# Shaping a minibinder for a bacterial CHAT domain protein

The target was a bacterial CHAT domain-containing protein, possibly a single domain of it. Its binding site took in an exposed strand edge, neighbouring helices and loops, and the C-terminal tail. The binder was an 83-residue miniprotein made of an N-terminal strand, a loop and two helices.

Target sequence: MKNLLLGEGLTTVTALVHTASQLFGALDIFYDKALAGERFMIHFVSHGNDDGIQVGDDFVTWSMLRPYLQKINVATDQTLLLNMSTCKGLHGVKIVDKDGDYPFFGLIGAKVDLLVTDALEANKIMYRKWLNDMPVQKLVPETNQELGRNVLFNVSAEGFRKIKL

Starting binder: QVRKHEPINGQSEEEWKEDIERWKQKEKNQDDIDALKVYLFLKLEELDKQIKQNKDNPEKVKELEKEKEKARKRYEKKAKKYQ

Structure prediction before any mutation:
Amino acid sequence: MKNLLLGEGLTTVTALVHTASQLFGALDIFYDKALAGERFMIHFVSHGNDDGIQVGDDFVTWSMLRPYLQKINVATDQTLLLNMSTCKGLHGVKIVDKDGDYPFFGLIGAKVDLLVTDALEANKIMYRKWLNDMPVQKLVPETNQELGRNVLFNVSAEGFRKIKL
Amino acid sequence: QVRKHEPINGQSEEEWKEDIERWKQKEKNQDDIDALKVYLFLKLEELDKQIKQNKDNPEKVKELEKEKEKARKRYEKKAKKYQ
């Protein structure tokens, strides 16, 4: 089946994972790429809830993902970006623990209560802007401006750890 | 599905680091405001779950609605500080 890629023109590696072990294996491959000097955004596309993501019959919690993402982010010199295009993907900020290494520099996600089609359109617009040399820090605000409403949110791991209400 | 997206159009490792540094160095207040918004969203969603779990206890629901309002007010107070 031909893949209609969001972000056509980007260099993309896609891993279809059906078990937690396969997911962690894919993340270990990305870790090896980070050690080799590659820098990237990881885009998760899966079903999820408040506490994690579903991978086949396996449920992978935020705490299970944390050590894998921590070592990738450290290997990238704290430049890892996550795009959490999952159900309740903004809950992925819970990967950040109260102390220790950050599992990413920044996370992009949509609210759970948005229509799936709105989230898809937002990501298509965002990746088009990135392909047209828009700086990463402007992707979310400019995408939301084009949409006319706040669909995507970004947050840094450091910012989230520091903030209490 | 897990996708790795590399930097665009020959962007070097150094250019990627510069973009990330601009995110760090952009309006520091905006990053803090974004974090407050996300925290508030998660807090209100958790309280809404507890309200549903306690539908048969009107006094508890009233207490939880008060907690939602307190969270909104703390957000507004802190967000104003980052103006």
């Amino acid at each position: 089946m031909k893949n209609l890629l969001l972000g056509e023109g980007l260099t993309t590696v896609t891993a279809l994972v059906h078990t937690a072990s396969q997911l962690f294996g894919a993340l270990d491959i990305f870790y090896d790429k980070a050690l080799a000097g590659e820098r990237f955004m990881i885009h998760f596309v899966s079903h999820g809830n408040d506490d994690g993501i579903q991978v086949g019959d396996d449920f992978v919690t935020w705490s299970m993902l944390r050590p894998y993402l921590q070592k990738i982010n450290v290997a990238t010199d704290q430049t890892l970006l996550l795009n959490m295009s999952t159900c309740k993907g903004l809950h992925g900020v819970k990967i950040v623990d109260k102390d220790g290494d950050y599992p990413f520099f920044g996370l992009i996600g949509a609210k759970v209560d948005l229509l799936v089609t709105d989230a898809l359109e937002a990501n298509k617009i965002m990746y088009r802007k990135w392909l047209n040399d828009m700086p990463v820090q402007k992707l979310v605000p400019e995408t939301n401006q084009e949409l006319g409403r706040n669909v995507l949110f970004n947050v840094s791991a450091e910012g989230f750890r520091k903030i209490k209400l | 599905q897990v996708r790795k997206h590399e930097p665009i159009n020959g962007q070097s490792e150094e250019e990627w680091k510069e973009d990330i540094e601009r995110w760090k160095q952009k309006e520091k207040n905006q990053d803090d405001i974004d974090a407050l918004k996300v925290y508030l969203f998660l807090k209100l969603e958790e309280l809404d779950k507890q309200i549903k779990q306690n539908k048969d206890n009107p006094e508890k629901v009233k207490e939880l609605e008060k907690e939602k309002e307190k969270a909104r007010k703390r957000y507004e107070k802190k967000a104003k500080k980052y103006q």

All structures and outcomes here are computed predictions, plausible but untested by experiment. Each variant was built on the best design so far, the incumbent, and compared with it. Mutations were carried forward only when their variant ranked higher.

## The first helix and the N-terminal strand

Y39K ranked higher than the starting design and became the incumbent. The tyrosine, in the binder's first helix, had rested against target F160, I163, K164 and L165. Lysine stayed against F160 and hydrogen-bonded to the backbones of F160 and I163. Carbonyls near a helix end suit a positive side chain, which may have outweighed repulsion from target K164.

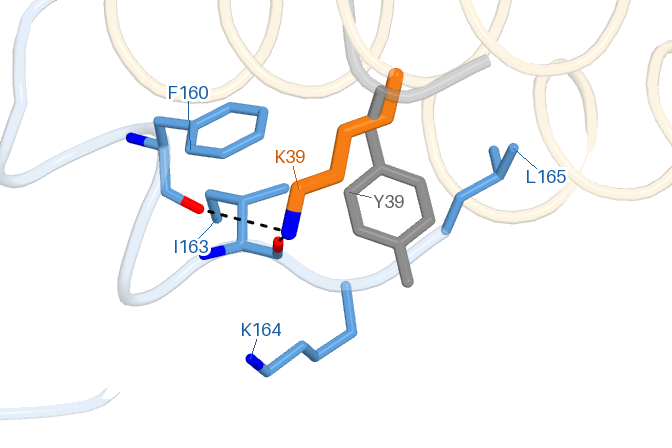
Y39K, with the old side chain in gray, the new one in orange, and target F160, I163, K164 and L165 in blue. Only one of the repeated predictions is pictured each time, with dashes for its possible hydrogen bonds; the discussion ignores those that don't recur across predictions.

V2N/W23Y left the ranking essentially unchanged. Binder V2 had paired with the backbone of target A15 and nestled among L23, F30 and F44, whereas asparagine found no lasting partner. In the first helix, Y23 kept only target F105 and Q137 from the tryptophan's broader footprint, and the binder repositioned. The contacts do not explain why these losses were tolerated.

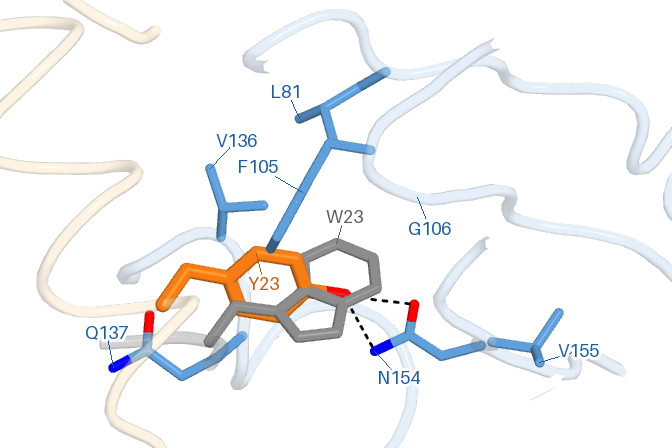
W23Y among target L81, F105, V136, Q137 and N154.

R3Y also ranked level with the incumbent. Tyrosine preserved the strand's backbone hydrogen bond to target H43 and its contacts with T12, T14 and V45, while adding L6. Backbone pairing may have mattered more here than side-chain identity.

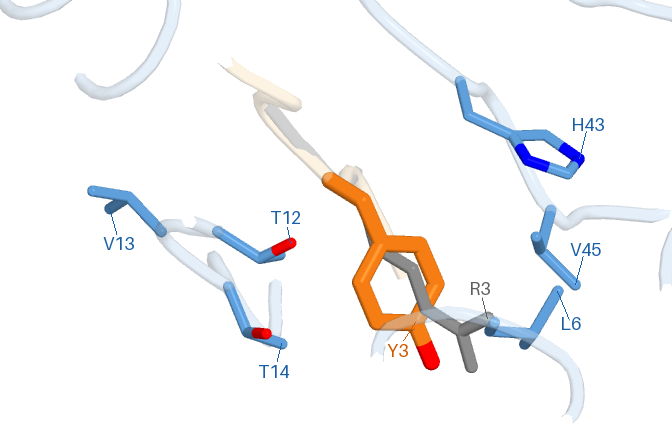
R3Y beside target L6, T12, T14, H43 and V45.

K26E was predicted to boost binding and was kept. This first-helix position lay at the rim, where lysine had grazed target N154 and glutamate grazed Q137 and K138. Next door, binder E27 gained a salt bridge to target K138, so a more negative local surface plausibly suited that lysine.

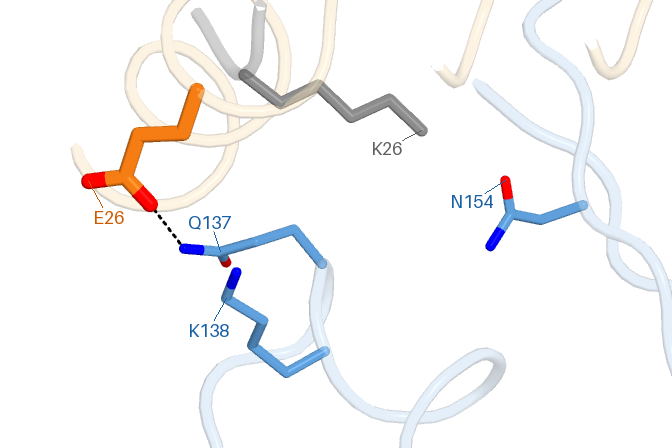
K26E near target Q137, K138 and N154.

## The loop and the near end of the first helix

I8P/D32M ranked higher and took over as incumbent. In the loop, proline touched target L10, W130 and L131 as isoleucine had, while binder N9 gained hydrogen bonds to target D133 and the L131 backbone. In the helix, M32 only skimmed target G159 and I163, where aspartate had leaned on I163. Proline may have steadied the loop, but neither mutation was tested alone.

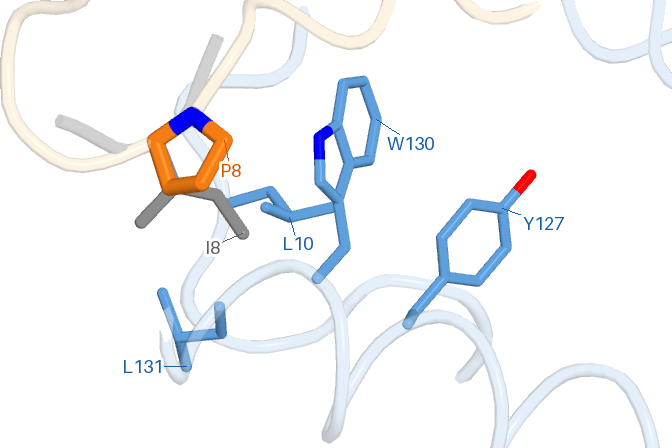
I8P with target L10, Y127, W130 and L131.

W16Q/D19F ranked far lower. Binder W16 had sat among target R39, T79, L81, W130 and V136, hydrogen-bonding to both the side chain and backbone of T79. Glutamine merely brushed R39 and T79. Binder position 19 was peripheral before and after, so the likelier cause was the emptying of a largely hydrophobic pocket.

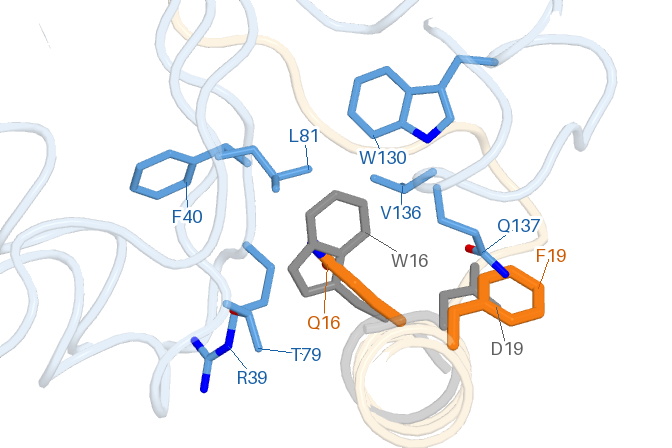
W16Q/D19F with target R39, T79, L81, W130, V136 and Q137.

H5T/W23L was predicted to diminish binding. In the strand, H5 had hydrogen-bonded to target T12, paired with the M41 backbone and touched L10, H43, Y127 and W130. Binder W23 had covered target L81, F105, V136, Q137 and N154. Neither smaller replacement held a persistent contact, and either loss could have been responsible.

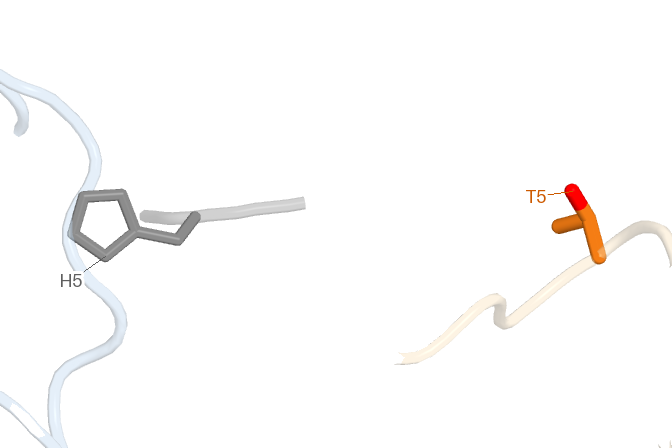
H5T, with the old binder overlaid on the new pose and no target residue near enough to draw.

On its own, W23Y made no appreciable difference to the ranking. Tyrosine gave up target L81 and V136 but stayed against F105 and Q137 and hydrogen-bonded to N154. That polar contact may have compensated for the smaller ring.

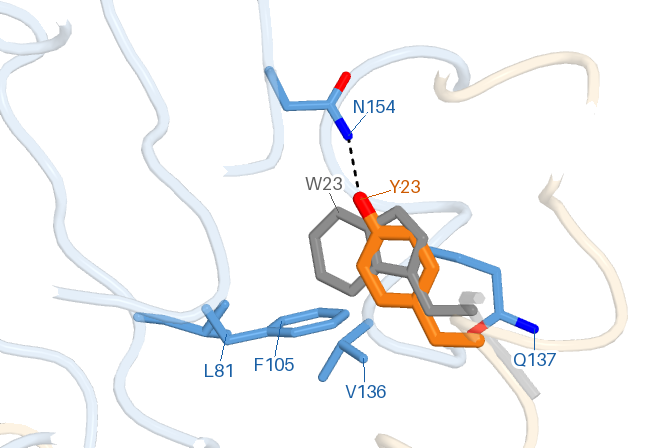
W23Y against target L81, F105, V136, Q137 and N154.

E13T/W16Y ranked about even with the incumbent. Threonine lay against target R39, as glutamate had. Binder Y16 still reached target R39, L81, W130 and V136, and hydrogen-bonded to the backbones of F40 and T79. Unlike glutamine, an aromatic ring bearing a donor apparently could stand in for tryptophan.

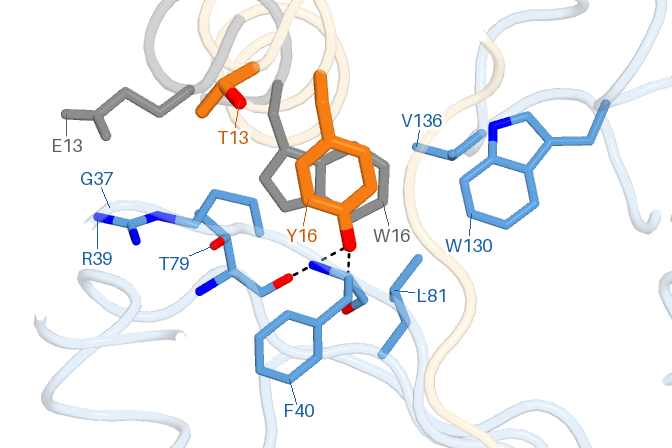
E13T/W16Y with target R39, F40, T79, L81, W130 and V136.

With E26P, the design ranked lower. Glutamate had made only glancing contact with target Q137, and proline made none that lasted. So small a direct loss points instead to proline disturbing the helix, since it lacks a backbone NH. Nearby, binder W23 lost touch with target V136.

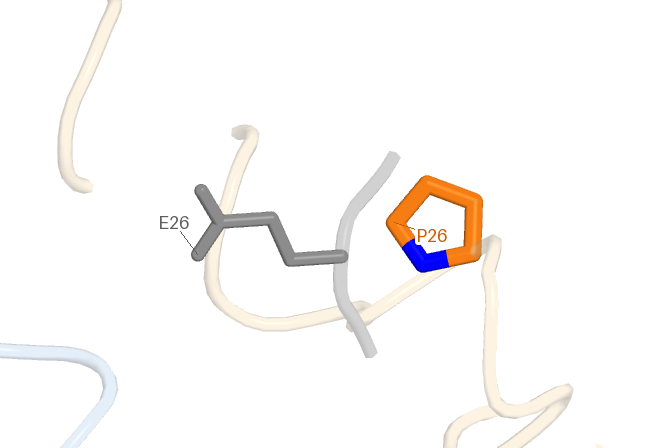
E26P, with the old binder superimposed on the new pose and no target residue within drawing range.

## The strand edge and the length of the helix

Q1V/K39W/K49H was expected to diminish binding. Binder V1 kept the backbone pairing with target V45. W39 touched target I163 and L165 but lacked the lysine's hydrogen bonds to the backbone, and H49 lost the salt bridge to target D50. The change at binder position 39 fitted the earlier preference for lysine over tyrosine, though its share was not isolated.

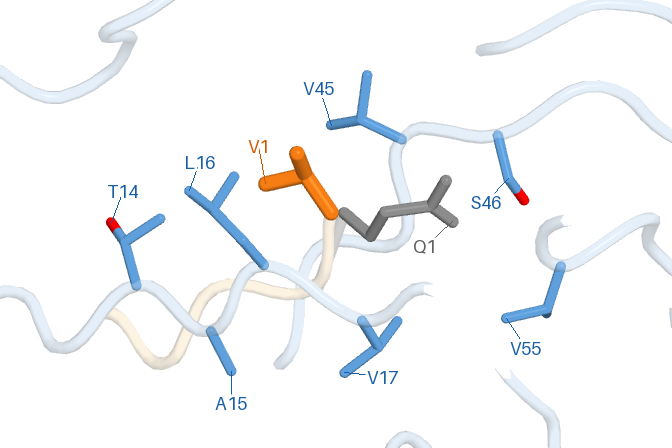
Q1V near target T14, A15, L16 and V45.

E13A had little effect on rank. Glutamate, early in the first helix, had lain along target R39, while alanine only just reached G37 and R39. As with threonine, the result suggested that the long acidic side chain was dispensable.

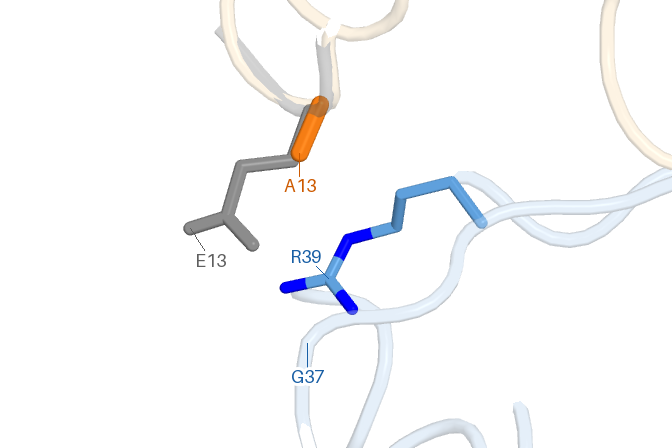
E13A beside target G37 and R39.

K4M/W16Q was predicted to diminish binding sharply. Methionine maintained the strand's pairing with target V13 and its contacts with F30 and F40, adding K33 but forfeiting the E38 salt bridge. Binder Q16 retained only target R39. Both variants containing W16Q fell steeply, which implicated the vacated pocket, although each carried another mutation.

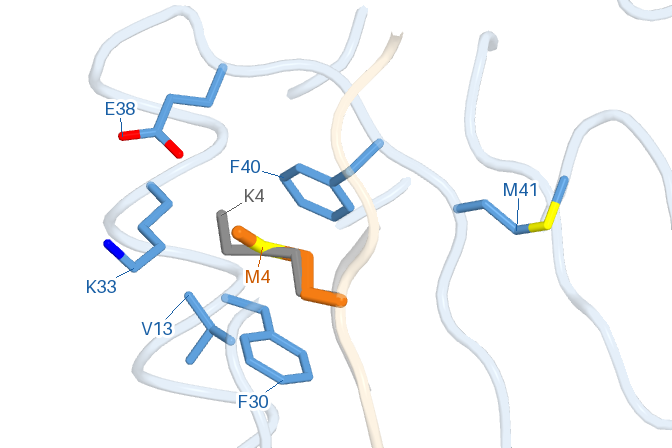
K4M among target V13, F30, K33, E38 and F40.

D34N ranked alongside the incumbent. Aspartate, midway along the first helix, had hardly met target N154, whereas asparagine hydrogen-bonded to its backbone. An amide offers a donor that a carboxylate lacks, but this brought no clear advantage.

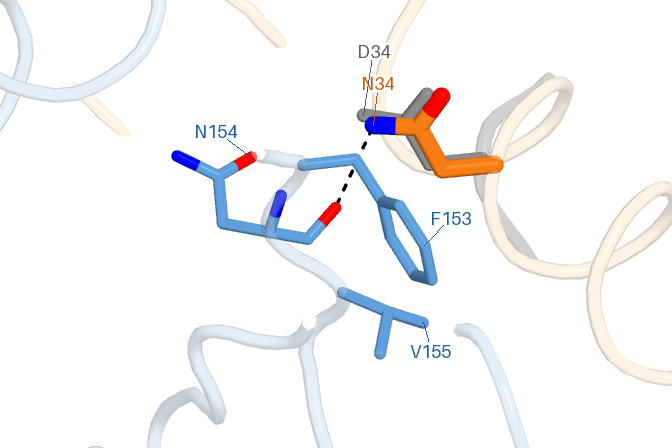
D34N next to target F153, N154 and V155.

Q1N/K4P/W23Y ranked lower. Binder N1 still hydrogen-bonded to the backbone of target V45, and Y23 behaved as it had alone. P4 touched target F30 and F40 but lost both the V13 pairing and the E38 salt bridge, and binder E6 came unpaired from target T11. Proline interrupting the strand was the most plausible cause.

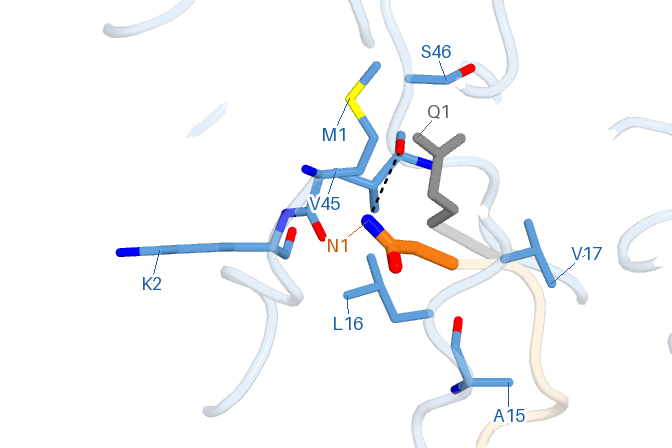
Q1N with target M1, L16 and V45.

For R3Y/I20V/W23E, the prediction was diminished binding. Binder R3 had paired with target H43, I20 had touched target T79 and F105, and W23 had covered the patch around that phenylalanine. None of the replacements stayed in contact, and the binder moved, losing strand pairing with target V45 and A15. Since R3Y alone had been tolerated, suspicion fell on the reduced hydrophobic bulk and added charge in the helix.

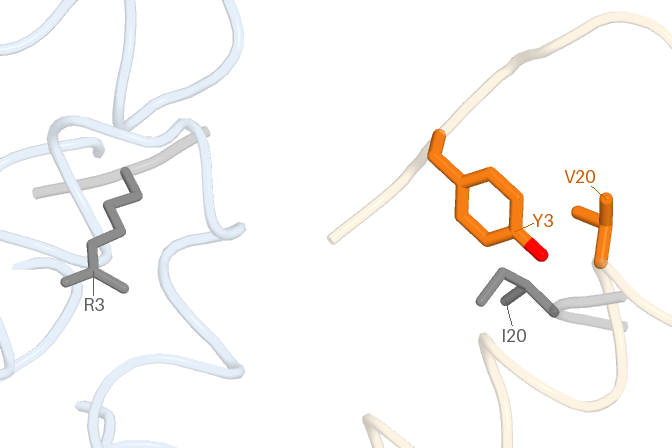
R3Y and I20V, with the old binder laid over the new pose and no target residue close enough to show.

D19Q neither raised nor lowered the rank appreciably. Aspartate had hovered at the edge of target V136 and Q137. The longer glutamine reached P135 and V136 and hydrogen-bonded to the V136 backbone, perhaps merely replacing bonds to water at this rim position.

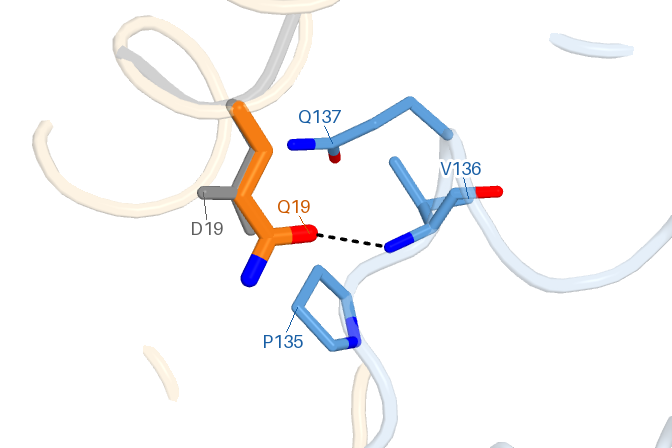
D19Q beside target P135, V136 and Q137.

Q1N/K28Y/D34N ranked higher and became the incumbent. Binder N1 kept its pairing with target V45 and added contact with L16, while N34 again hydrogen-bonded to the backbone of target N154. Neither lysine nor tyrosine at binder position 28, in the first helix, engaged the target consistently. D34N alone had been neutral, so the gain presumably involved the other mutations or the combination.

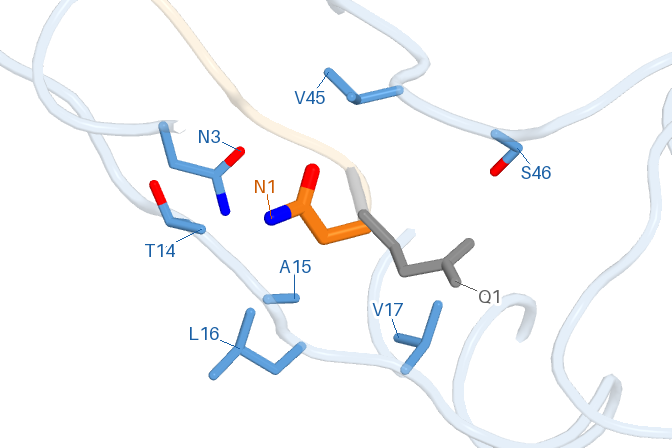
Q1N among target T14, A15, L16 and V45.

## The whole interface

That last variant was the best overall and ranked far higher than the start, with a confidently predicted interface. It carried Q1N/I8P/K26E/K28Y/D32M/D34N/Y39K.

Final binder: NVRKHEPPNGQSEEEWKEDIERWKQEEYNQDMINALKVKLFLKLEELDKQIKQNKDNPEKVKELEKEKEKARKRYEKKAKKYQ

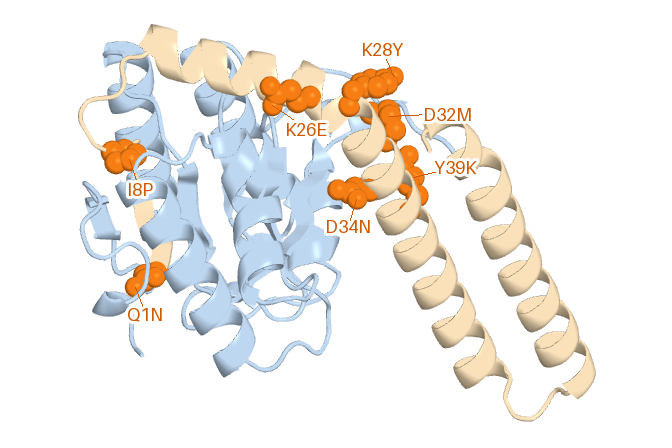
The final complex, with the target in pale blue, the binder in pale orange and side chains that differ from the start as orange spheres.

The predictions favored a binder whose first six residues paired with the target's backbone, with binder K4 reaching target E38 and binder H5 lying against target Y127 and W130. In the first helix, they favored an aromatic residue at position 16, for the pocket around target T79, L81 and W130, and another at 23, against target F105. Tryptophan or tyrosine served at both.

Farther along, the individually supported choices were lysine at binder position 39, bonding to the backbone of target F160 and I163, and glutamate at 26, near target K138. Binder P8 and M32, like N1, Y28 and N34, were favored only as groups. Binder positions 3, 13 and 19 tolerated some change.

The patterns to avoid were glutamine at binder position 16, non-aromatic residues at 23, bulky rings at 39, and proline within the paired strand or first helix, though several of these warnings rested on combined mutations.